The target is a ferritin/DPS domain-containing protein from Bacteriovoracales, and the sequence shown may be just one domain of it.

Target sequence: MKNADTLKNRPIGEISNENAGQITEFMNGLLANEYALFTKTLNYHWNITGPRFNSLHKFLEEAYNDLLETMDATAERIRVIGEVPISTVEKFNATMKLNERNGHDMSTSQMLGDLFESNLMIQSEIKDFLKKEDLMSADPGTEDFLVATLRDHEKLSWMLKSHLE

The site is mostly helical. It includes the target's nonpolar and aromatic L31, Y35, F38, L42, W46, F53, Y64, L68 and F92, along with the charged E61, E69, D72 and R79. The starting design is an 86-residue minibinder that faces this surface with its second and third helices.

Starting sequence: SGEISEEELEEALEEFREALERYEEADGIEDRISRLFAKLRAVLRMADIMWDHGPELDPDWEEILRALREEAQRVAAELAEAFASR

None of these binders has been made or assayed, so every structure and outcome is computed. All mutations are in the binder, and each mutant is compared with the parent sequence, meaning the best design so far.

Problem: What happens when E30H, in a loop, is combined with F37Y, in helix 2?

Solution: The pair is predicted to be harmful. In the parent sequence, E30 touches the target's R79, and F37 lies against its M71, D72 and A75. The mutant cannot be placed reliably on the target. Losing a negative charge near arginine or burying a hydroxyl could be responsible, and the two effects cannot be separated.

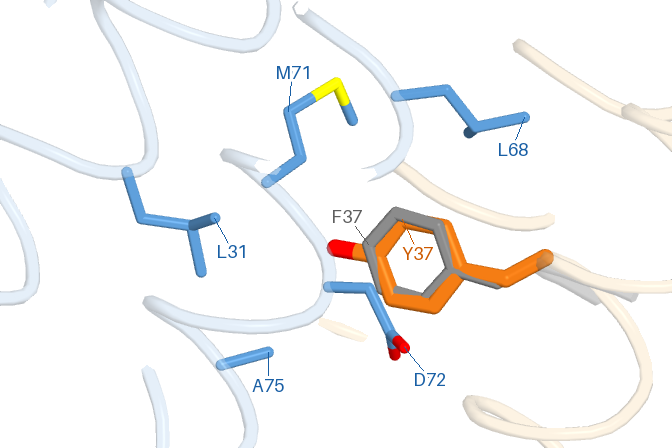
F37Y with target residues L31, L68, M71, D72 and A75, showing the old side chain in gray, the new one in orange and the target's residues in blue. These views use one predicted model apiece and draw its polar contacts as dashes; the text counts only contacts that most of the models share.

Problem: How does F83L, in helix 3, affect the design?

Solution: It is predicted to boost binding greatly, and the mutant becomes the parent sequence. Leucine keeps phenylalanine's contacts with the target's L31 and F92 but gives up Y35. Its flexible, nonpolar side chain may settle more comfortably here, though the contacts alone do not explain the gain.

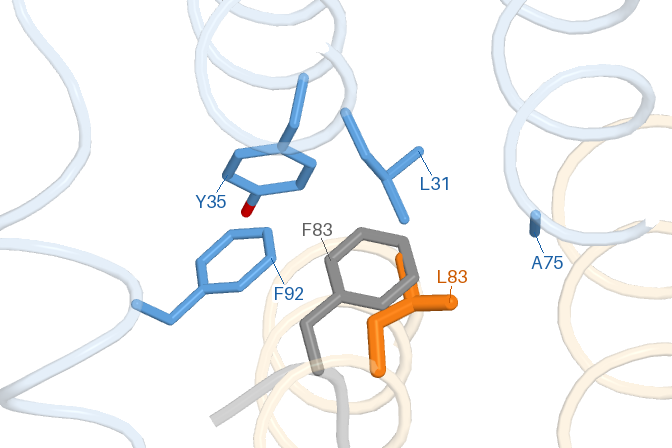
F83L with target residues L31, Y35, A75 and F92.

Problem: What does F37W do in helix 2?

Solution: This mutation is predicted to be very harmful. F37 now rests against the target's L68, M71 and D72, whereas the tryptophan mutant has no dependable bound structure. The double ring probably needs more room than this spot offers.

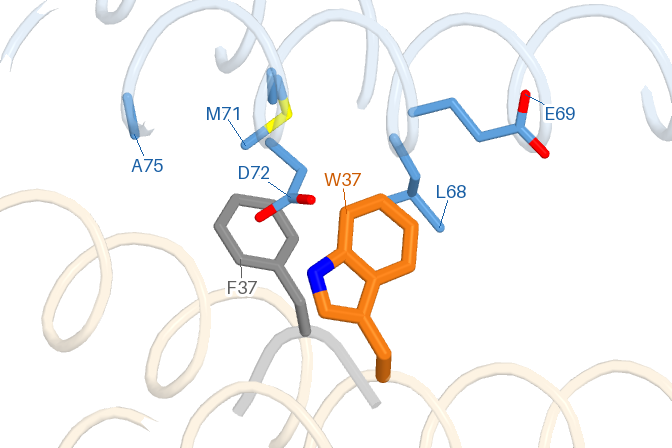
F37W with target residues L68, E69, M71, D72 and A75.

Problem: What is the effect of L44Y, midway along helix 2?

Solution: Predicted binding diminishes sharply. L44 nestles among the target's F38, L42 and Y64, and with tyrosine the binder's placement becomes uncertain. A long, rigid ring with a polar tip seems a poor match for this hydrophobic patch.

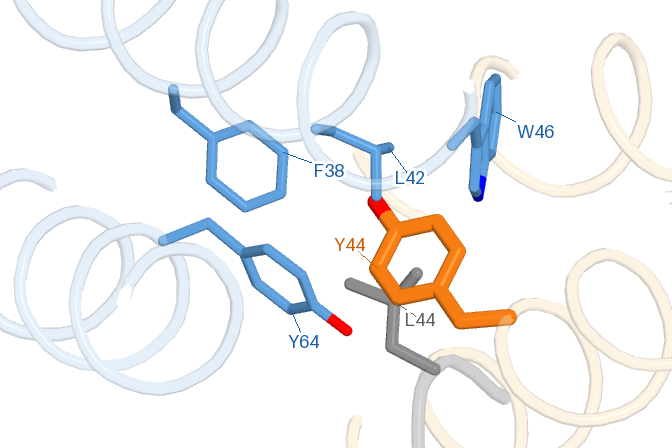
L44Y with target residues F38, L42, W46 and Y64.

Problem: How does the binder respond to A72H in helix 3?

Solution: The change is predicted to be strongly harmful. The binder's A72 sets its methyl group against the target's W46, and no trustworthy complex emerges with histidine. The larger, more polar ring may prevent the helix from approaching closely.

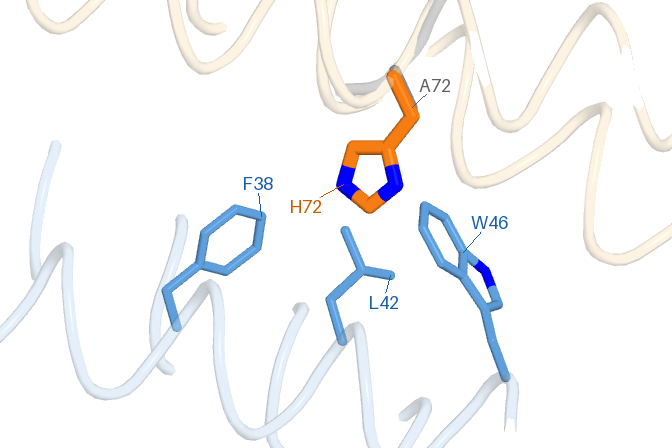
A72H, laid onto the earlier design's pose, with target residues F38, L42 and W46.

Problem: What follows from L83E?

Solution: A large loss of binding is predicted. Leucine contacts the target's L31 and F92, while the glutamate mutant finds no convincing position. These nonpolar neighbors would offer a carboxylate little in exchange for the water it sheds.

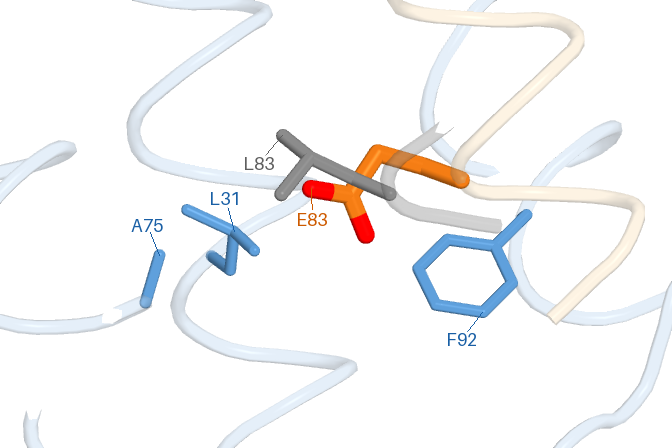
L83E with target residues L31, A75 and F92.

Problem: What does R86M do at the binder's C-terminus?

Solution: It is predicted to be helpful and is carried forward. In the parent sequence, arginine touches the target's A75 and I78. Methionine keeps both and adds R79, although the binder's L40 loses contact with the target's L68. An uncharged chain plausibly suits the nonpolar surface and avoids repulsion from R79.

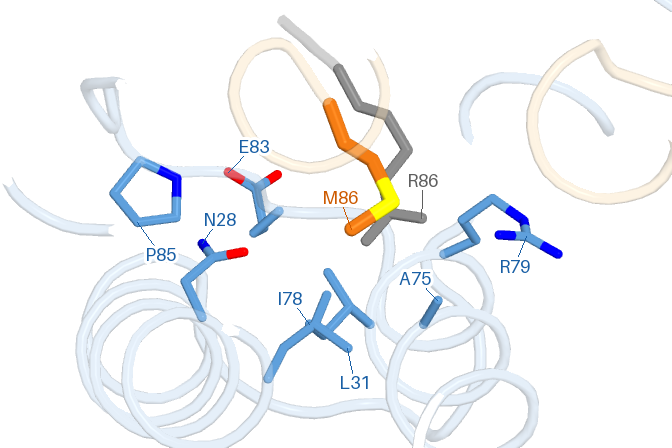
R86M with target residues N28, L31, A75, I78, R79, E83 and P85.

Problem: How does L44F fare?

Solution: It is predicted to diminish binding severely. Leucine's fit against the target's F38, L42 and Y64 gives way to an unreliable arrangement. Phenylalanine has no hydroxyl, so the ring itself may be the obstacle for both aromatic mutants.

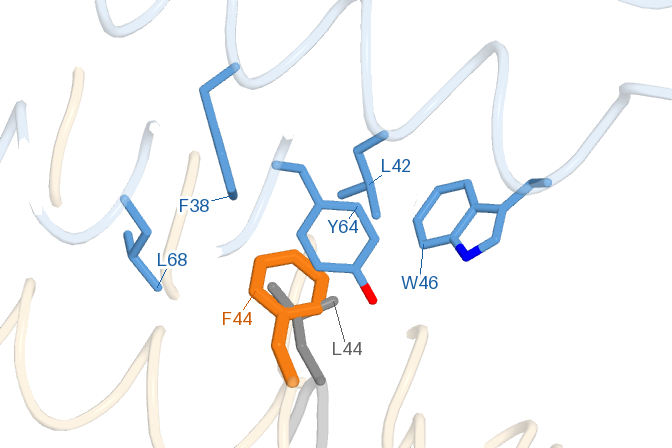
L44F with target residues F38, L42, W46, Y64 and L68.

Problem: What about L44K?

Solution: Lysine is also predicted to be very harmful, leaving the binding geometry unresolved. It is flexible, but would probably bring an unpaired charge among the target's F38, L42 and Y64, where leucine offers only hydrocarbon.

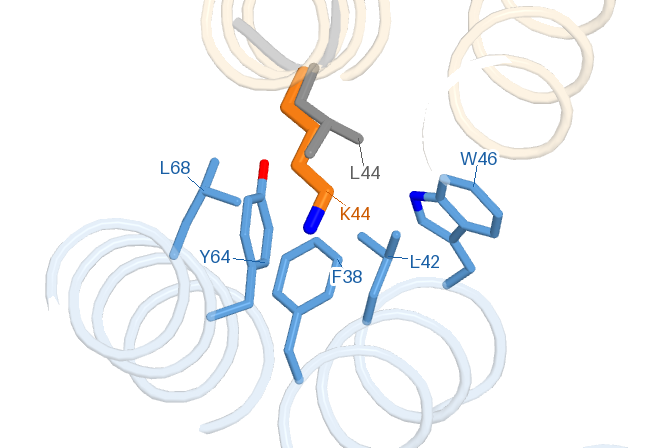
L44K, laid onto the earlier design's pose, with target residues F38, L42, W46, Y64 and L68.

Problem: What happens with D48F in helix 2 and A80M in helix 3?

Solution: Together they are predicted to diminish binding greatly. D48 hydrogen-bonds to the target's H45 and Y64, despite lying near its like-charged E61, and A80 touches its Y35. The mutant yields no credible complex. Phenylalanine cannot make those hydrogen bonds and methionine may crowd Y35, so either could be at fault.

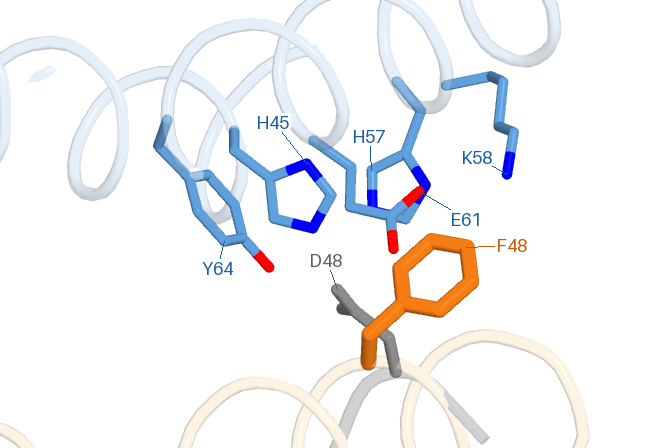
D48F with target residues H45, H57, K58, E61 and Y64.

Problem: How does W51H in helix 2 combine with R69W in helix 3?

Solution: The combination is predicted to be highly harmful. W51 spans the target's F53 and H57, while the smaller histidine reaches only F53. W69 touches the target's W46 as arginine does, but the binder's A72 and Q73 lose hold of that ring. Either weakened patch could account for the result.

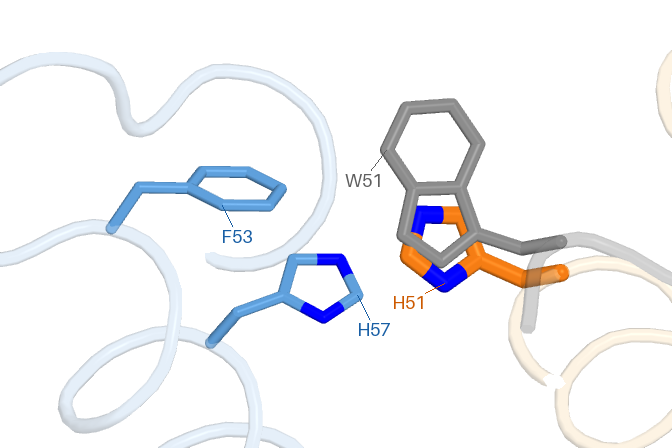
W51H with target residues F53 and H57.

Problem: What is the outcome of L44V?

Solution: Predicted binding falls steeply. Valine retains leucine's contacts with the target's L42 and Y64 but falls short of F38. Taken together, the mutants at position 44 suggest that it needs leucine's reach and shape as well as its nonpolar character.

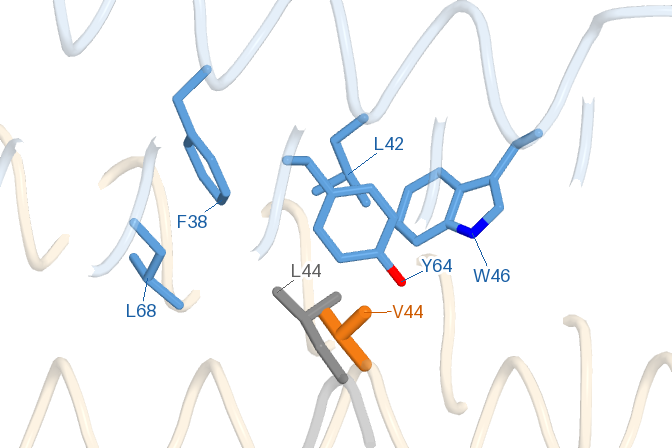
L44V with target residues F38, L42, W46, Y64 and L68.

Problem: What does R69V do on its own?

Solution: It is predicted to be very harmful to this parent sequence. Valine still touches the target's W46, but the binder's A72 and Q73 no longer do, even as its L40 regains the target's L68. The shorter, branched side chain may alter how helix 3 meets W46.

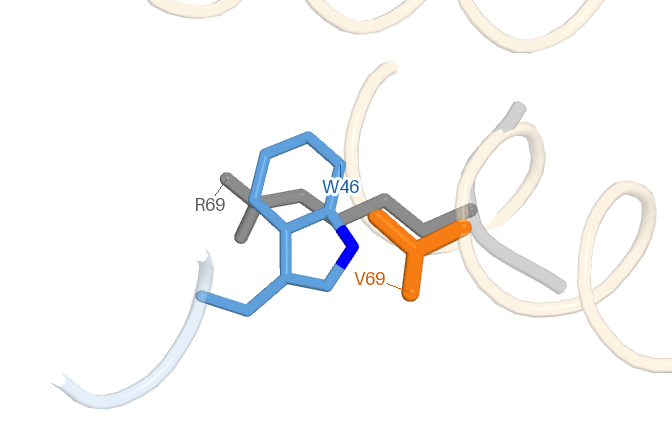
R69V with target residue W46.

Problem: What comes of pairing D48E in helix 2 with A76I in helix 3?

Solution: The pair is predicted to boost binding, and both mutations join the parent sequence. E48 preserves the hydrogen bonds to the target's H45 and Y64 and now also presses against them, while remaining near E61. I76 keeps alanine's backbone hydrogen bond to the target's Y35 and adds packing against Y35 and F38. Elsewhere, the binder's L40 meets the target's L68, and its R41 forms a salt bridge with the target's E69. Both larger side chains may fill spare space, but neither can be credited alone.

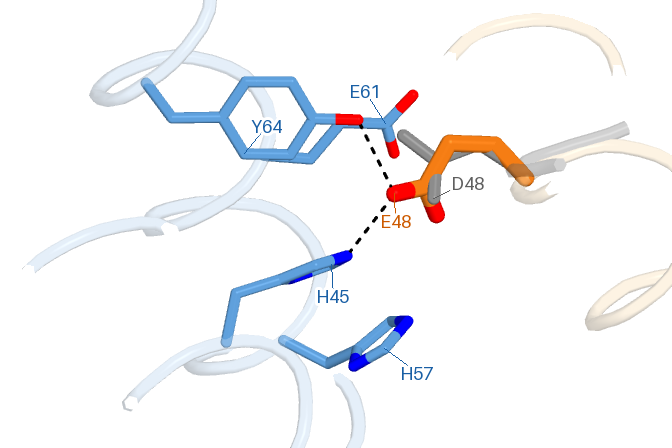
D48E with target residues H45, H57, E61 and Y64.

Problem: How do L83W and M86Y act together?

Solution: They are predicted to be harmless but bring no clear gain, so the parent sequence stays. W83 keeps the target's L31 and F92, hydrogen-bonds to its N28 and reaches A75, I78 and R79. Y86 retains only R79, surrendering A75 and I78, and the binder's A84 loses the target's F92. Tryptophan seems to take over methionine's territory, so gains and losses may cancel.

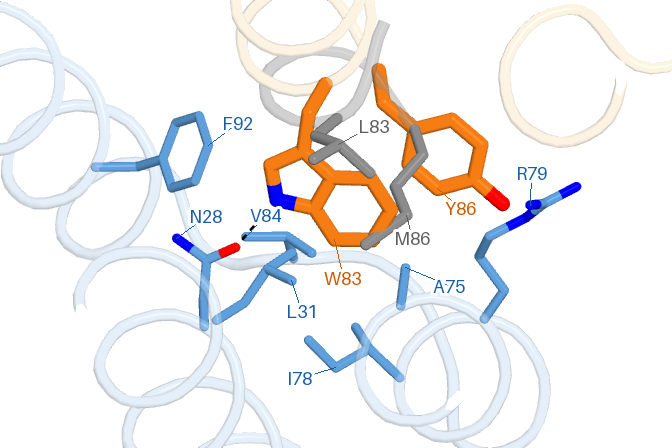
L83W and M86Y with target residues N28, L31, A75, I78, R79, V84 and F92.

Problem: What does R69V do with E48 and I76 in place?

Solution: This time it is predicted to be harmless, leaving binding about level, and it is not kept. Valine again touches the target's W46. The binder's Q73 loses that contact, but its A72 holds on. The new parent sequence may steady helix 3 enough to absorb the change.

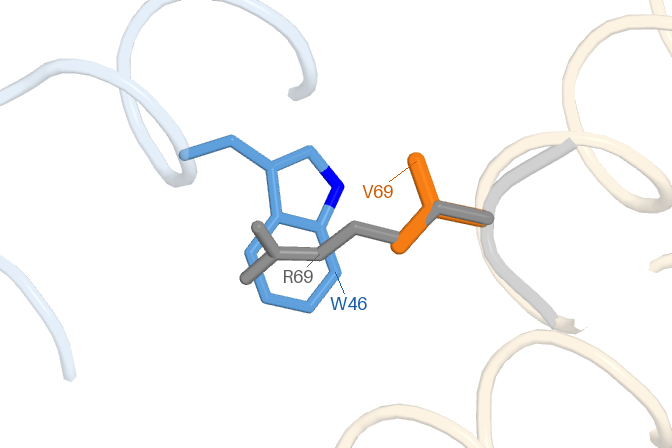
R69V with target residue W46.

The best design overall carries D48E, A76I, F83L and R86M. Its modelled interface is confident, and it is predicted to bind far better than the starting design.

Final sequence: SGEISEEELEEALEEFREALERYEEADGIEDRISRLFAKLRAVLRMAEIMWDHGPELDPDWEEILRALREEAQRVIAELAEALASM

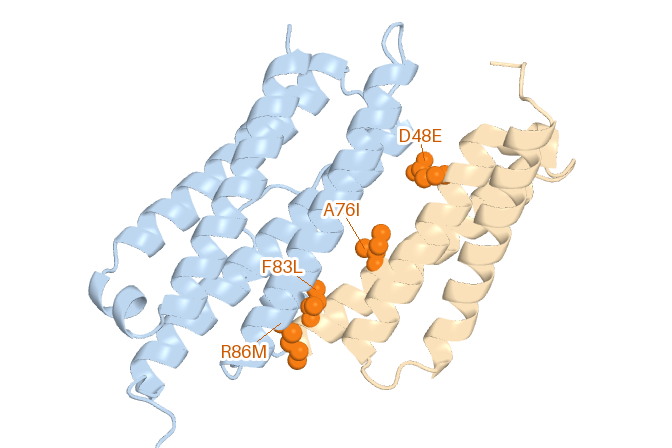
The final complex, with the target in pale blue, the binder in pale orange and the side chains that differ from the start as orange spheres.

Against this target, the predictions favor a closely fitted hydrophobic core. In the binder, that means phenylalanine at 37 against the target's L68 and M71, and leucine at 44 among its F38, L42 and Y64. They also favor a small alanine at 72 beside the target's W46, leucine at 83 against its L31 and F92, and methionine at 86 over its A75 and I78.

Glutamate at binder position 48, hydrogen-bonding to the target's H45 and Y64, and isoleucine at 76, against its Y35 and F38, are favored as a pair. Around the core, the final model has the binder's W51 on the target's F53 and H57, and salt bridges from the binder's D31 to R79, R41 to E69 and D72, and R45 to E61.

The predictions argue against a larger ring at binder position 37, aromatic or shorter side chains at 44, histidine at 72, and the charged residues tried at 44 and 83. Arginine is the safer choice at 69, where tolerance for valine depends on the rest of the binder.